# Mutating a Minibinder Against a MobA/MobL Family Protein

The target is a MobA/MobL family protein from Lachnospiraceae.

Target sequence: MGRNSFIQMTKLSNVKGRITYISSHAKQENLYAVYETTERKFWKELAKCNQEEFVKSGTEGKCIEARELIIALPESFTEYQPDRLLQLFTNHFKQNYGTECIAALHHNKRKTNYHIHLIFAERKLLDEPIIKIA

Starting binder sequence: EEEDDDDDNEENREEVVTPVRIPTKGGIHILRLRFKKKKGSRSKARYLRILLIIASLIKRLLN

Predicted structure:
Amino acid sequence: MGRNSFIQMTKLSNVKGRITYISSHAKQENLYAVYETTERKFWKELAKCNQEEFVKSGTEGKCIEARELIIALPESFTEYQPDRLLQLFTNHFKQNYGTECIAALHHNKRKTNYHIHLIFAERKLLDEPIIKIA
Amino acid sequence: EEEDDDDDNEENREEVVTPVRIPTKGGIHILRLRFKKKKGSRSKARYLRILLIIASLIKRLLN
């Protein structure tokens, strides 16, 4: 289509629900791959920790449990094997940004918008408590 | 004080991170940030970091 691609970032107040949405064949028409850098229990524990700290902080608004990138890819990338392409992007992001990720590779129904949903944590979940307050 | 906020309006809002221009055989490919309509300000550093991370891989795969 065009020679342009884009990245959109969003805040997730329900990371578990979003993971289900992007990674389920029952909910995605053209889901080609899913890749996870960690276990699903990581996201449950992350959400719990973020919600608990949010409540203790007294901050108004919605708790950010995680963030998501929507990466619109050049359509020529359909030439690559989907699982390998997704693993490459997801591992590259984790290695350079430094947090755990779960991602899904998707095409819209018309096959005109090839994109990755990449959910990533804003913090590492460590054995020692580390609290980041924005 | 730092504030993490990705609320940016697409109209006459604050300057956004400059798109990355990627030379290719067929011309210049542009990778840009898109923002949802929201109130508040945003951290350019986080957005730039993410843009550059993704751009480096797209550049490699396009060339």
């Amino acid at each position: 289509m065009g020679r342009n691609s884009f990245i959109q970032m969003t805040k997730l107040s329900n990371v578990k629900g979003r993971i289900t949405y992007i990674s389920s064949h029952a909910k995605q028409e053209n889901l080609y791959a899913v890749y996870e850098t960690t276990e699903r229990k990581f996201w449950k524990e992350l959400a719990k920790c973020n919600q608990e700290e949010f409540v203790k902080s007294g901050t108004e608004g919605k708790c950010i449990e995680a963030r998501e990138l929507i990466i619109a890819l050049p359509e020529s990338f359909t030439e690559y094997q989907p699982d390998r392409l997704l693993q490459l992007f997801t591992n590259h992001f984790k290695q350079n940004y430094g947090t755990e990720c779960i991602a899904a590779l998707h095409h819209n129904k018309r096959k005109t918008n090839y994109h990755i949903h990449l959910i990533f944590a804003e913090r590492k979940l460590l054995d020692e408590p580390i609290i980041k307050i924005a | 004080e730092e504030e993490d906020d990705d609320d940016d309006n697409e109209e006459n809002r604050e300057e956004v991170v400059t798109p990355v221009r990627i030379p290719t055989k067929g011309g210049i490919h542009i990778l840009r940030l898109r923002f949802k309509k929201k109130k508040g300000s945003r951290s350019k550093a986080r957005y730039l970091r993410i843009l550059l991370i993704i751009a480096s891989l797209i550049k490699r795969l396009l060339n």

Every structure and outcome here reflects a computer model's prediction, and none comes from a laboratory measurement.

## L33M + L61E

The L33M + L61E mutant is a poorer predicted binder than the starting design, which serves as the initial template. In the template, binder strand residue L33 rests on target I7, while helix residue L61 nestles among target F77, Y80, L88 and F89. The mutant docks differently: M33 meets target E45 and L125, and E61 retains only L88. A carboxylate is probably ill suited to that hydrophobic patch, although either mutation could contribute.

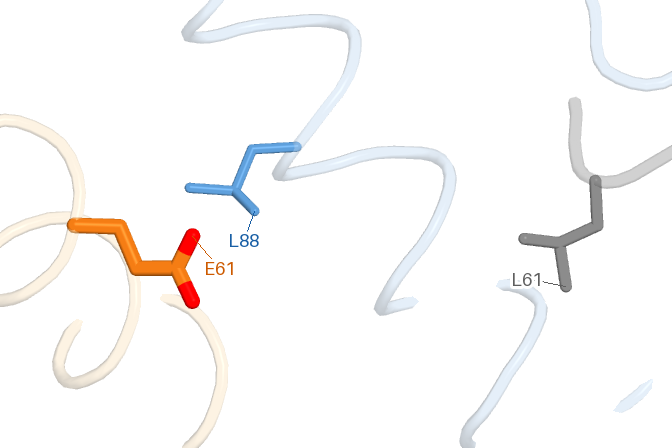
L61E beside target L88, with the old binder overlaid on the new pose; in close-ups, old side chains are gray, new ones orange and target residues blue. Each close-up shows one of several predicted models, with close polar atoms joined by dashes; the text goes by what most predictions agree on, which may be fewer bonds.

## R34K + L57F

R34K + L57F is predicted to impair binding. Binder R34 lies against target F6 and pairs its backbone with I7, whereas K34, in a changed binding mode, pairs with target L126 and touches I130. On the binder helix, F57 keeps the leucine's target partners, L88, F89 and H92, and adds L85. That extra packing comes with the loss of the original strand pairing at position 34, and the template stands.

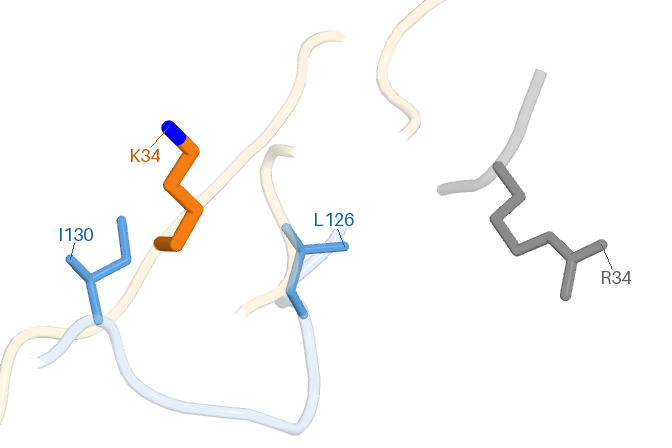
R34K with target L126 and I130, the old binder superposed on the new pose.

## R13E

Predicted binding is weaker with R13E, so the mutation is not kept. It reverses a charge in the binder's first strand, and the binder shifts on the target. Neither side chain makes a lasting contact with the target, leaving the result unexplained.

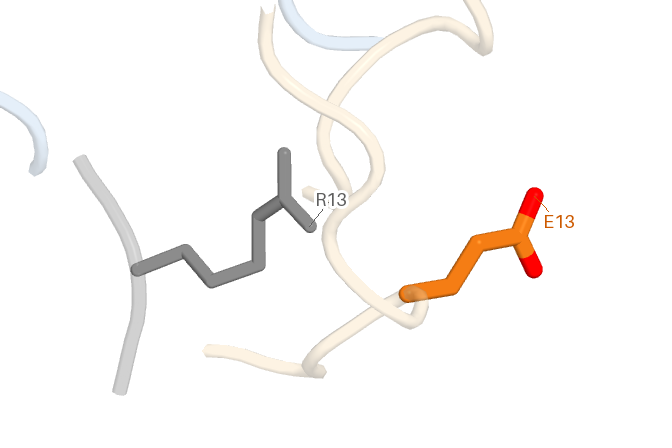
R13E, with the old binder overlaid on the new pose and no target residue near enough to draw.

## H29N + L31Y

H29N + L31Y is expected to reduce affinity sharply. Both positions lie in the binder's second strand, where H29 sits against target R3, N4, S5 and P74 and hydrogen-bonds to R3 and S5, and L31 covers target S5, F6 and I7. The mutant cannot be placed reliably. Asparagine may offer too little packing surface, or tyrosine may be too bulky for the seam between the strands.

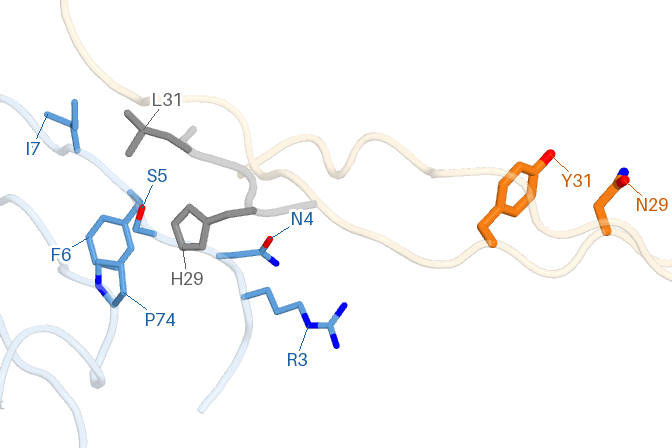
H29N + L31Y placed on the earlier pose, with target R3, N4, S5, F6, I7 and P74.

## L31K + K36Q

This mutant, L31K + K36Q, is a poorer predicted binder. The binder settles in another orientation, with K31 against target P129 instead of the S5–I7 stretch. Binder K36 only grazes target Q8 and T10, while Q36 pairs its backbone with target K124 and touches L126. Replacing a packed leucine with a charged residue plausibly undermines the original arrangement, though the two mutations are not separated.

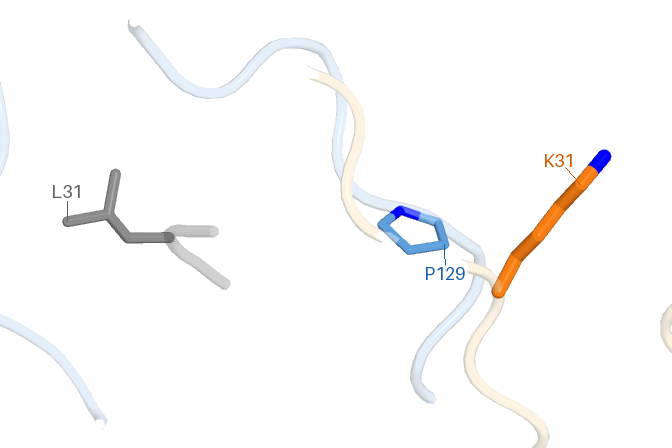
L31K next to target P129, with the old binder laid over the new pose.

## I58F

I58F is predicted to improve binding. On the binder helix, I58 touches target F77 and F89. The phenylalanine keeps F89 and reaches target S5, I71, L73 and P74, suggesting that it fills a largely hydrophobic hollow that isoleucine leaves partly empty. Elsewhere, binder R32 gains a hydrogen bond to target N4 and packing against F6, while binder L31 and L62 release target F6 and P74, respectively. This mutant becomes the template.

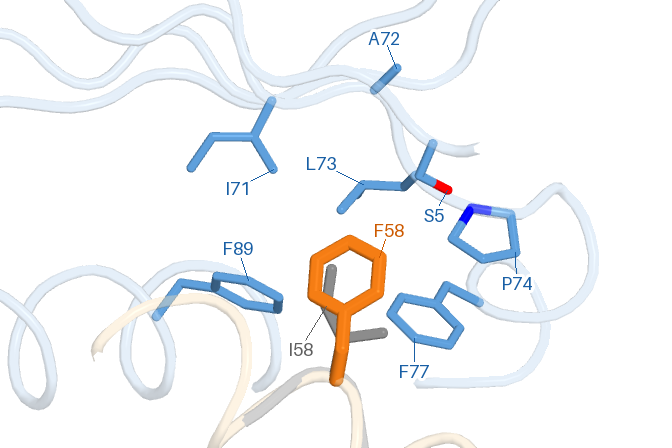
I58F among target S5, I71, A72, L73, P74, F77 and F89.

## D5E + I50V + L61K

Against the new template, D5E + I50V + L61K is a far poorer predicted binder. No trustworthy docking emerges. Binder D5, in a loop, has no stable partner in the template, but helix residue I50 is enclosed by target M9, L69, F93, Y97 and F120. Valine would fill less of that space, and K61 would bring a charge to the patch around target F77 and F89. The helix mutations are the likelier causes, in unknown proportion.

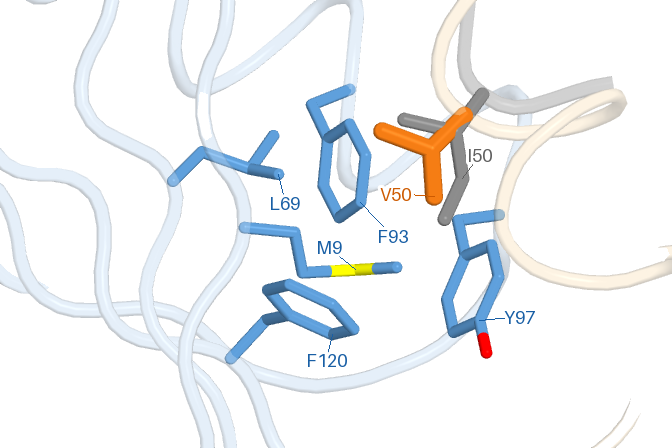
I50V with target M9, L69, F93, Y97 and F120.

## S56L + L61I

Predicted binding is much weaker with S56L + L61I. Binder S56 hydrogen-bonds to target H92, which a leucine side chain cannot do, and L56 finds no regular partner. I61 keeps the leucine's hydrophobic neighbors but loses its backbone hydrogen bond to target Y80, and the binder slides so that its R46 meets target R67. The lost hydrogen bonds, or isoleucine's branching near the helix backbone, may explain the decline.

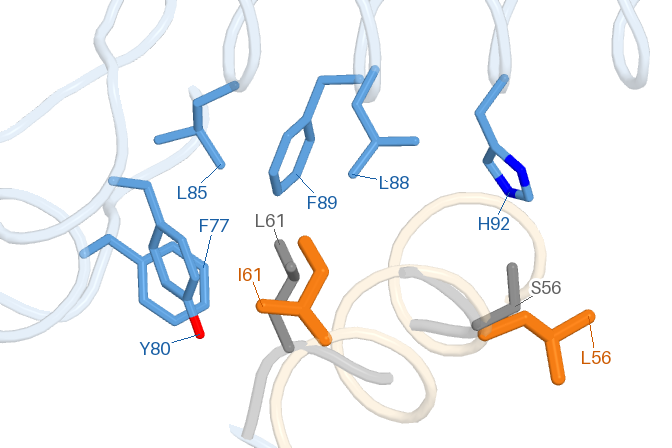
L61I and S56L with target F77, Y80, L85, L88, F89 and H92.

## D8N + I54L + R60K

D8N + I54L + R60K leaves predicted binding essentially unchanged, and the template is retained. On the binder helix, L54 touches target I7 and I71 just as isoleucine does, although nearby F58 loses target L73. Binder loop position 8 has no consistent contact either way, and R60 gives up only a glancing touch on target H92. These conservative exchanges appear to be tolerated together.

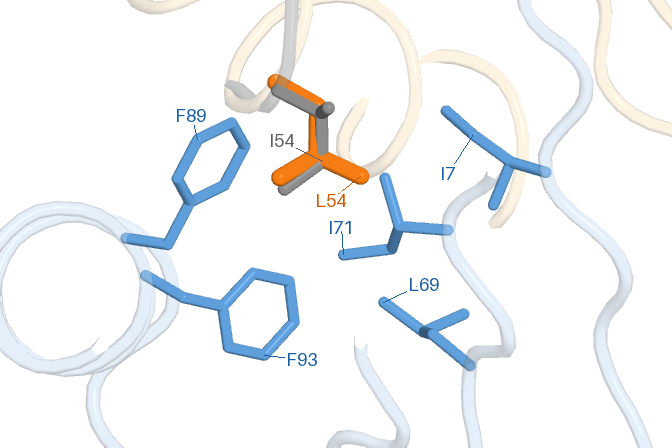
I54L amid target I7, L69, I71, F89 and F93.

## I30A + I53L + L62P

A large loss of affinity is expected from I30A + I53L + L62P. The model finds no dependable placement. In the template, binder I30 pairs its backbone with target R3 and S5, I53 lies against target F93, N96 and Y97, and L62 touches target F77. Alanine favors strands less than isoleucine does, leucine reshapes the packing at position 53, and proline could disturb the helix end. Any of these might be responsible.

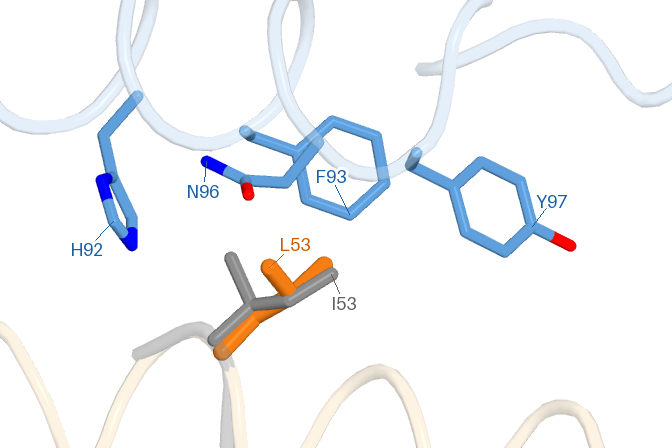
I53L alongside target H92, F93, N96 and Y97.

## D6N + D7G + H29F

The D6N + D7G + H29F mutant is a better predicted binder. Binder F29 gives up the histidine's hydrogen bond to target S5, but keeps its packing on R3, S5 and P74 and extends to N4. Binder R32 also loses its hydrogen bond to target N4. In the binder loop, N6 just brushes target E60 and G7 makes no regular contact. Ring packing may matter more than polarity at position 29, although removing two negative charges could also help. All three mutations enter the template.

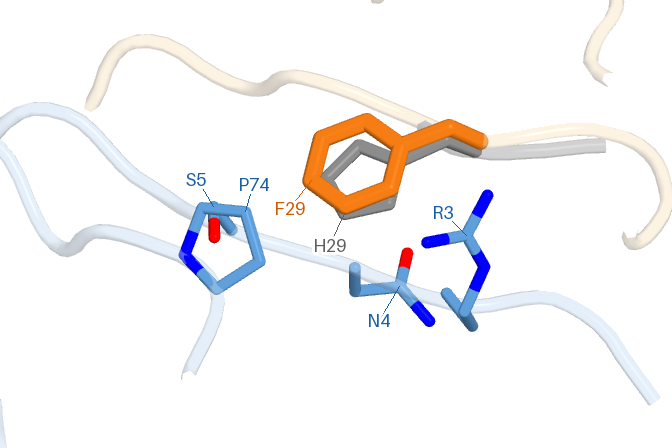
H29F against target R3, N4, S5 and P74.

## F58I

Restoring isoleucine with F58I is predicted to impair binding severely. In this template, binder F58 spans target S5, I71, L73, P74, F77 and F89, whereas I58 reaches only F77 and F89. Binder L31 and L62 regain target F6 and P74, respectively, but evidently do not compensate, and binder R46 stops packing against target E122. This lone reversal supports the inference that the hollow needs a larger side chain, and F58 stays.

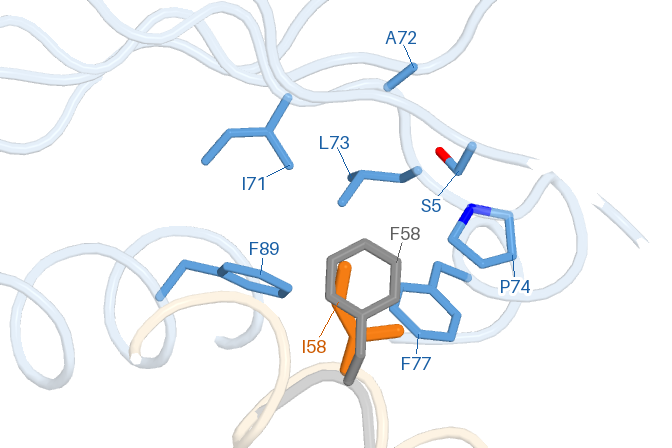
F58I with target S5, I71, A72, L73, P74, F77 and F89.

## Y47H + I50F + S56L

Y47H + I50F + S56L makes a much poorer predicted binder. Its position on the target is unresolved. On the template's helix, Y47 rests on target M9, I50 fits among target L69, F93, Y97 and F120, and S56 hydrogen-bonds to target H92. Phenylalanine may overfill the site at position 50, but the smaller ring at 47 and the missing hydroxyl at 56 are equally possible causes.

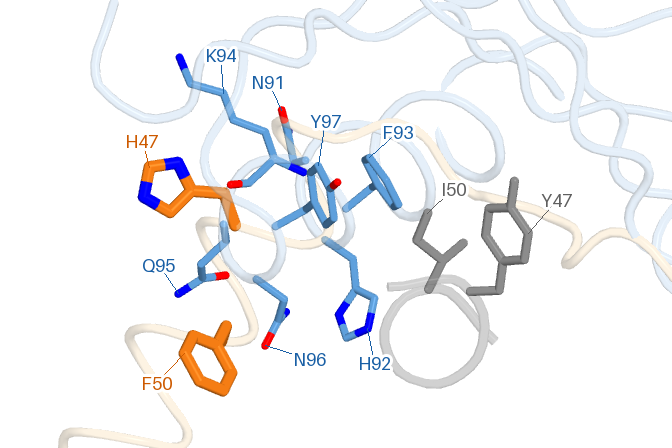
I50F and Y47H set onto the earlier pose, with target residues N91 through Y97.

## E3D

E3D has no appreciable effect on predicted binding and is not adopted. It shortens an acidic side chain in the binder's opening loop, where neither version holds on to the target. New hydrogen bonds appear elsewhere, from binder D8 to the backbone of target K62 and from binder E14 to target Q8, without a net benefit.

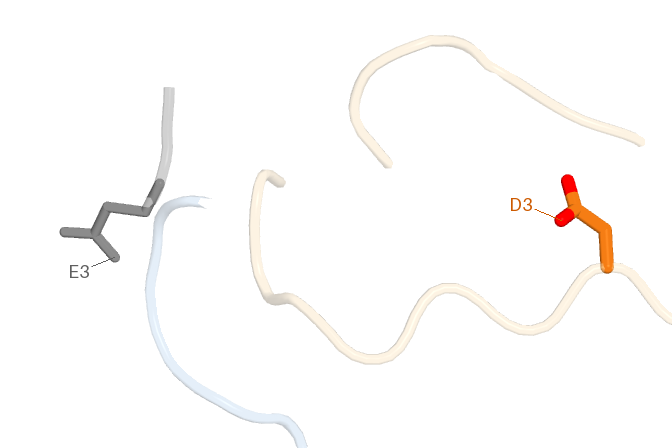
E3D, with the old binder superposed on the new pose and no target residue within drawing range.

## R13E + P19E

R13E + P19E is expected to enhance affinity. In the binder's first strand, E13 now forms a salt bridge with target K11, which arginine cannot do, while position 19 remains without a stable partner. Binder N6 gains packing on target F54 and hydrogen bonds to S57 and T59, and binder R46 loses its packing on target E122.

R13E alone weakened predicted binding in the starting design and formed no such bridge, so its effect seems to depend on P19E or the intervening mutations. Both mutations pass into the template.

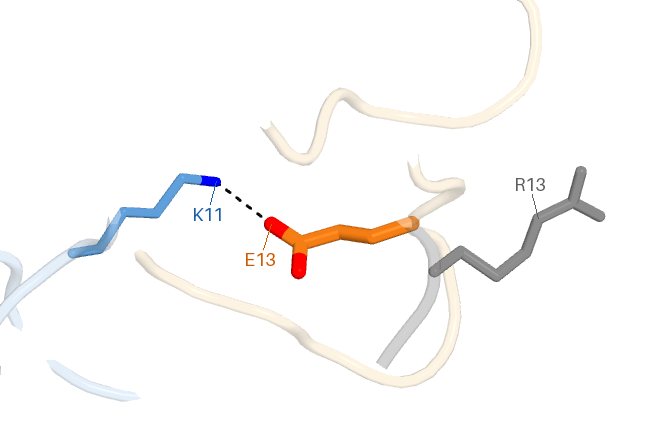
R13E near target K11, with the old binder overlaid on the new pose.

## D5L

With D5L, predicted binding stays about level. Binder D5 only skims target I64, whereas leucine leans on target E122. Meanwhile, binder N6 loses its contacts with target F54, S57 and T59. The changes may offset each other, or this loop may contribute little, and the template is kept.

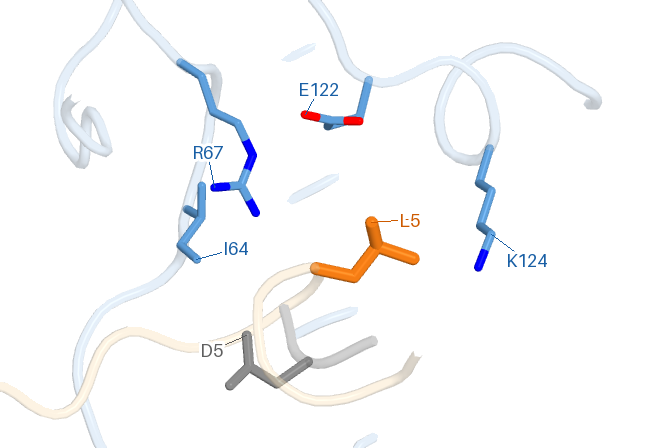
D5L with target I64, R67, E122 and K124.

## The resulting design

The best design carries D6N + D7G + R13E + P19E + H29F + I58F. It is a far better predicted binder than the starting design, and its interface is modelled with confidence.

Final binder sequence: EEEDDNGDNEENEEEVVTEVRIPTKGGIFILRLRFKKKKGSRSKARYLRILLIIASLFKRLLN

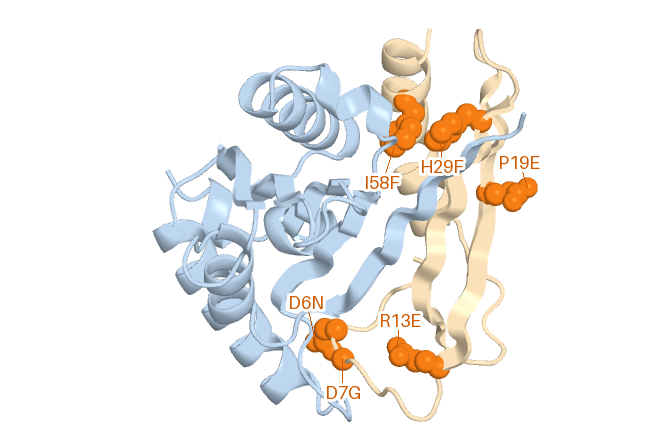
The whole final complex, with the target pale blue, the binder pale orange and side chains that differ from the start as orange spheres.

## What this target wants from a binder

The predictions favor a binder that pairs a strand with target R3–M9 and lays a helix across the adjoining hydrophobic surface. The clearest preference is for phenylalanine over isoleucine at binder position 58, facing target I71, L73, P74, F77 and F89. The other preferences rest on combined mutations and are less certain.

Along the binder helix, the favored designs keep I50, I53, L57 and L61 for nonpolar packing, with S56 hydrogen-bonding to target H92. Position 54 accepts isoleucine or leucine. Along the binder strand, they have an aromatic ring at 29, leucines at 31 and 33, and backbone pairing through I30, R32 and R34. Glutamate at binder position 13 can engage target K11, but accompanies a predicted gain only in the later sequence context.

The predictions argue against charged residues at binder positions 31 and 61, resizing I50, replacing S56 with leucine, and proline at the helix end. Additional contacts alone are no assurance of stronger predicted binding, especially when the original strand pairing is lost.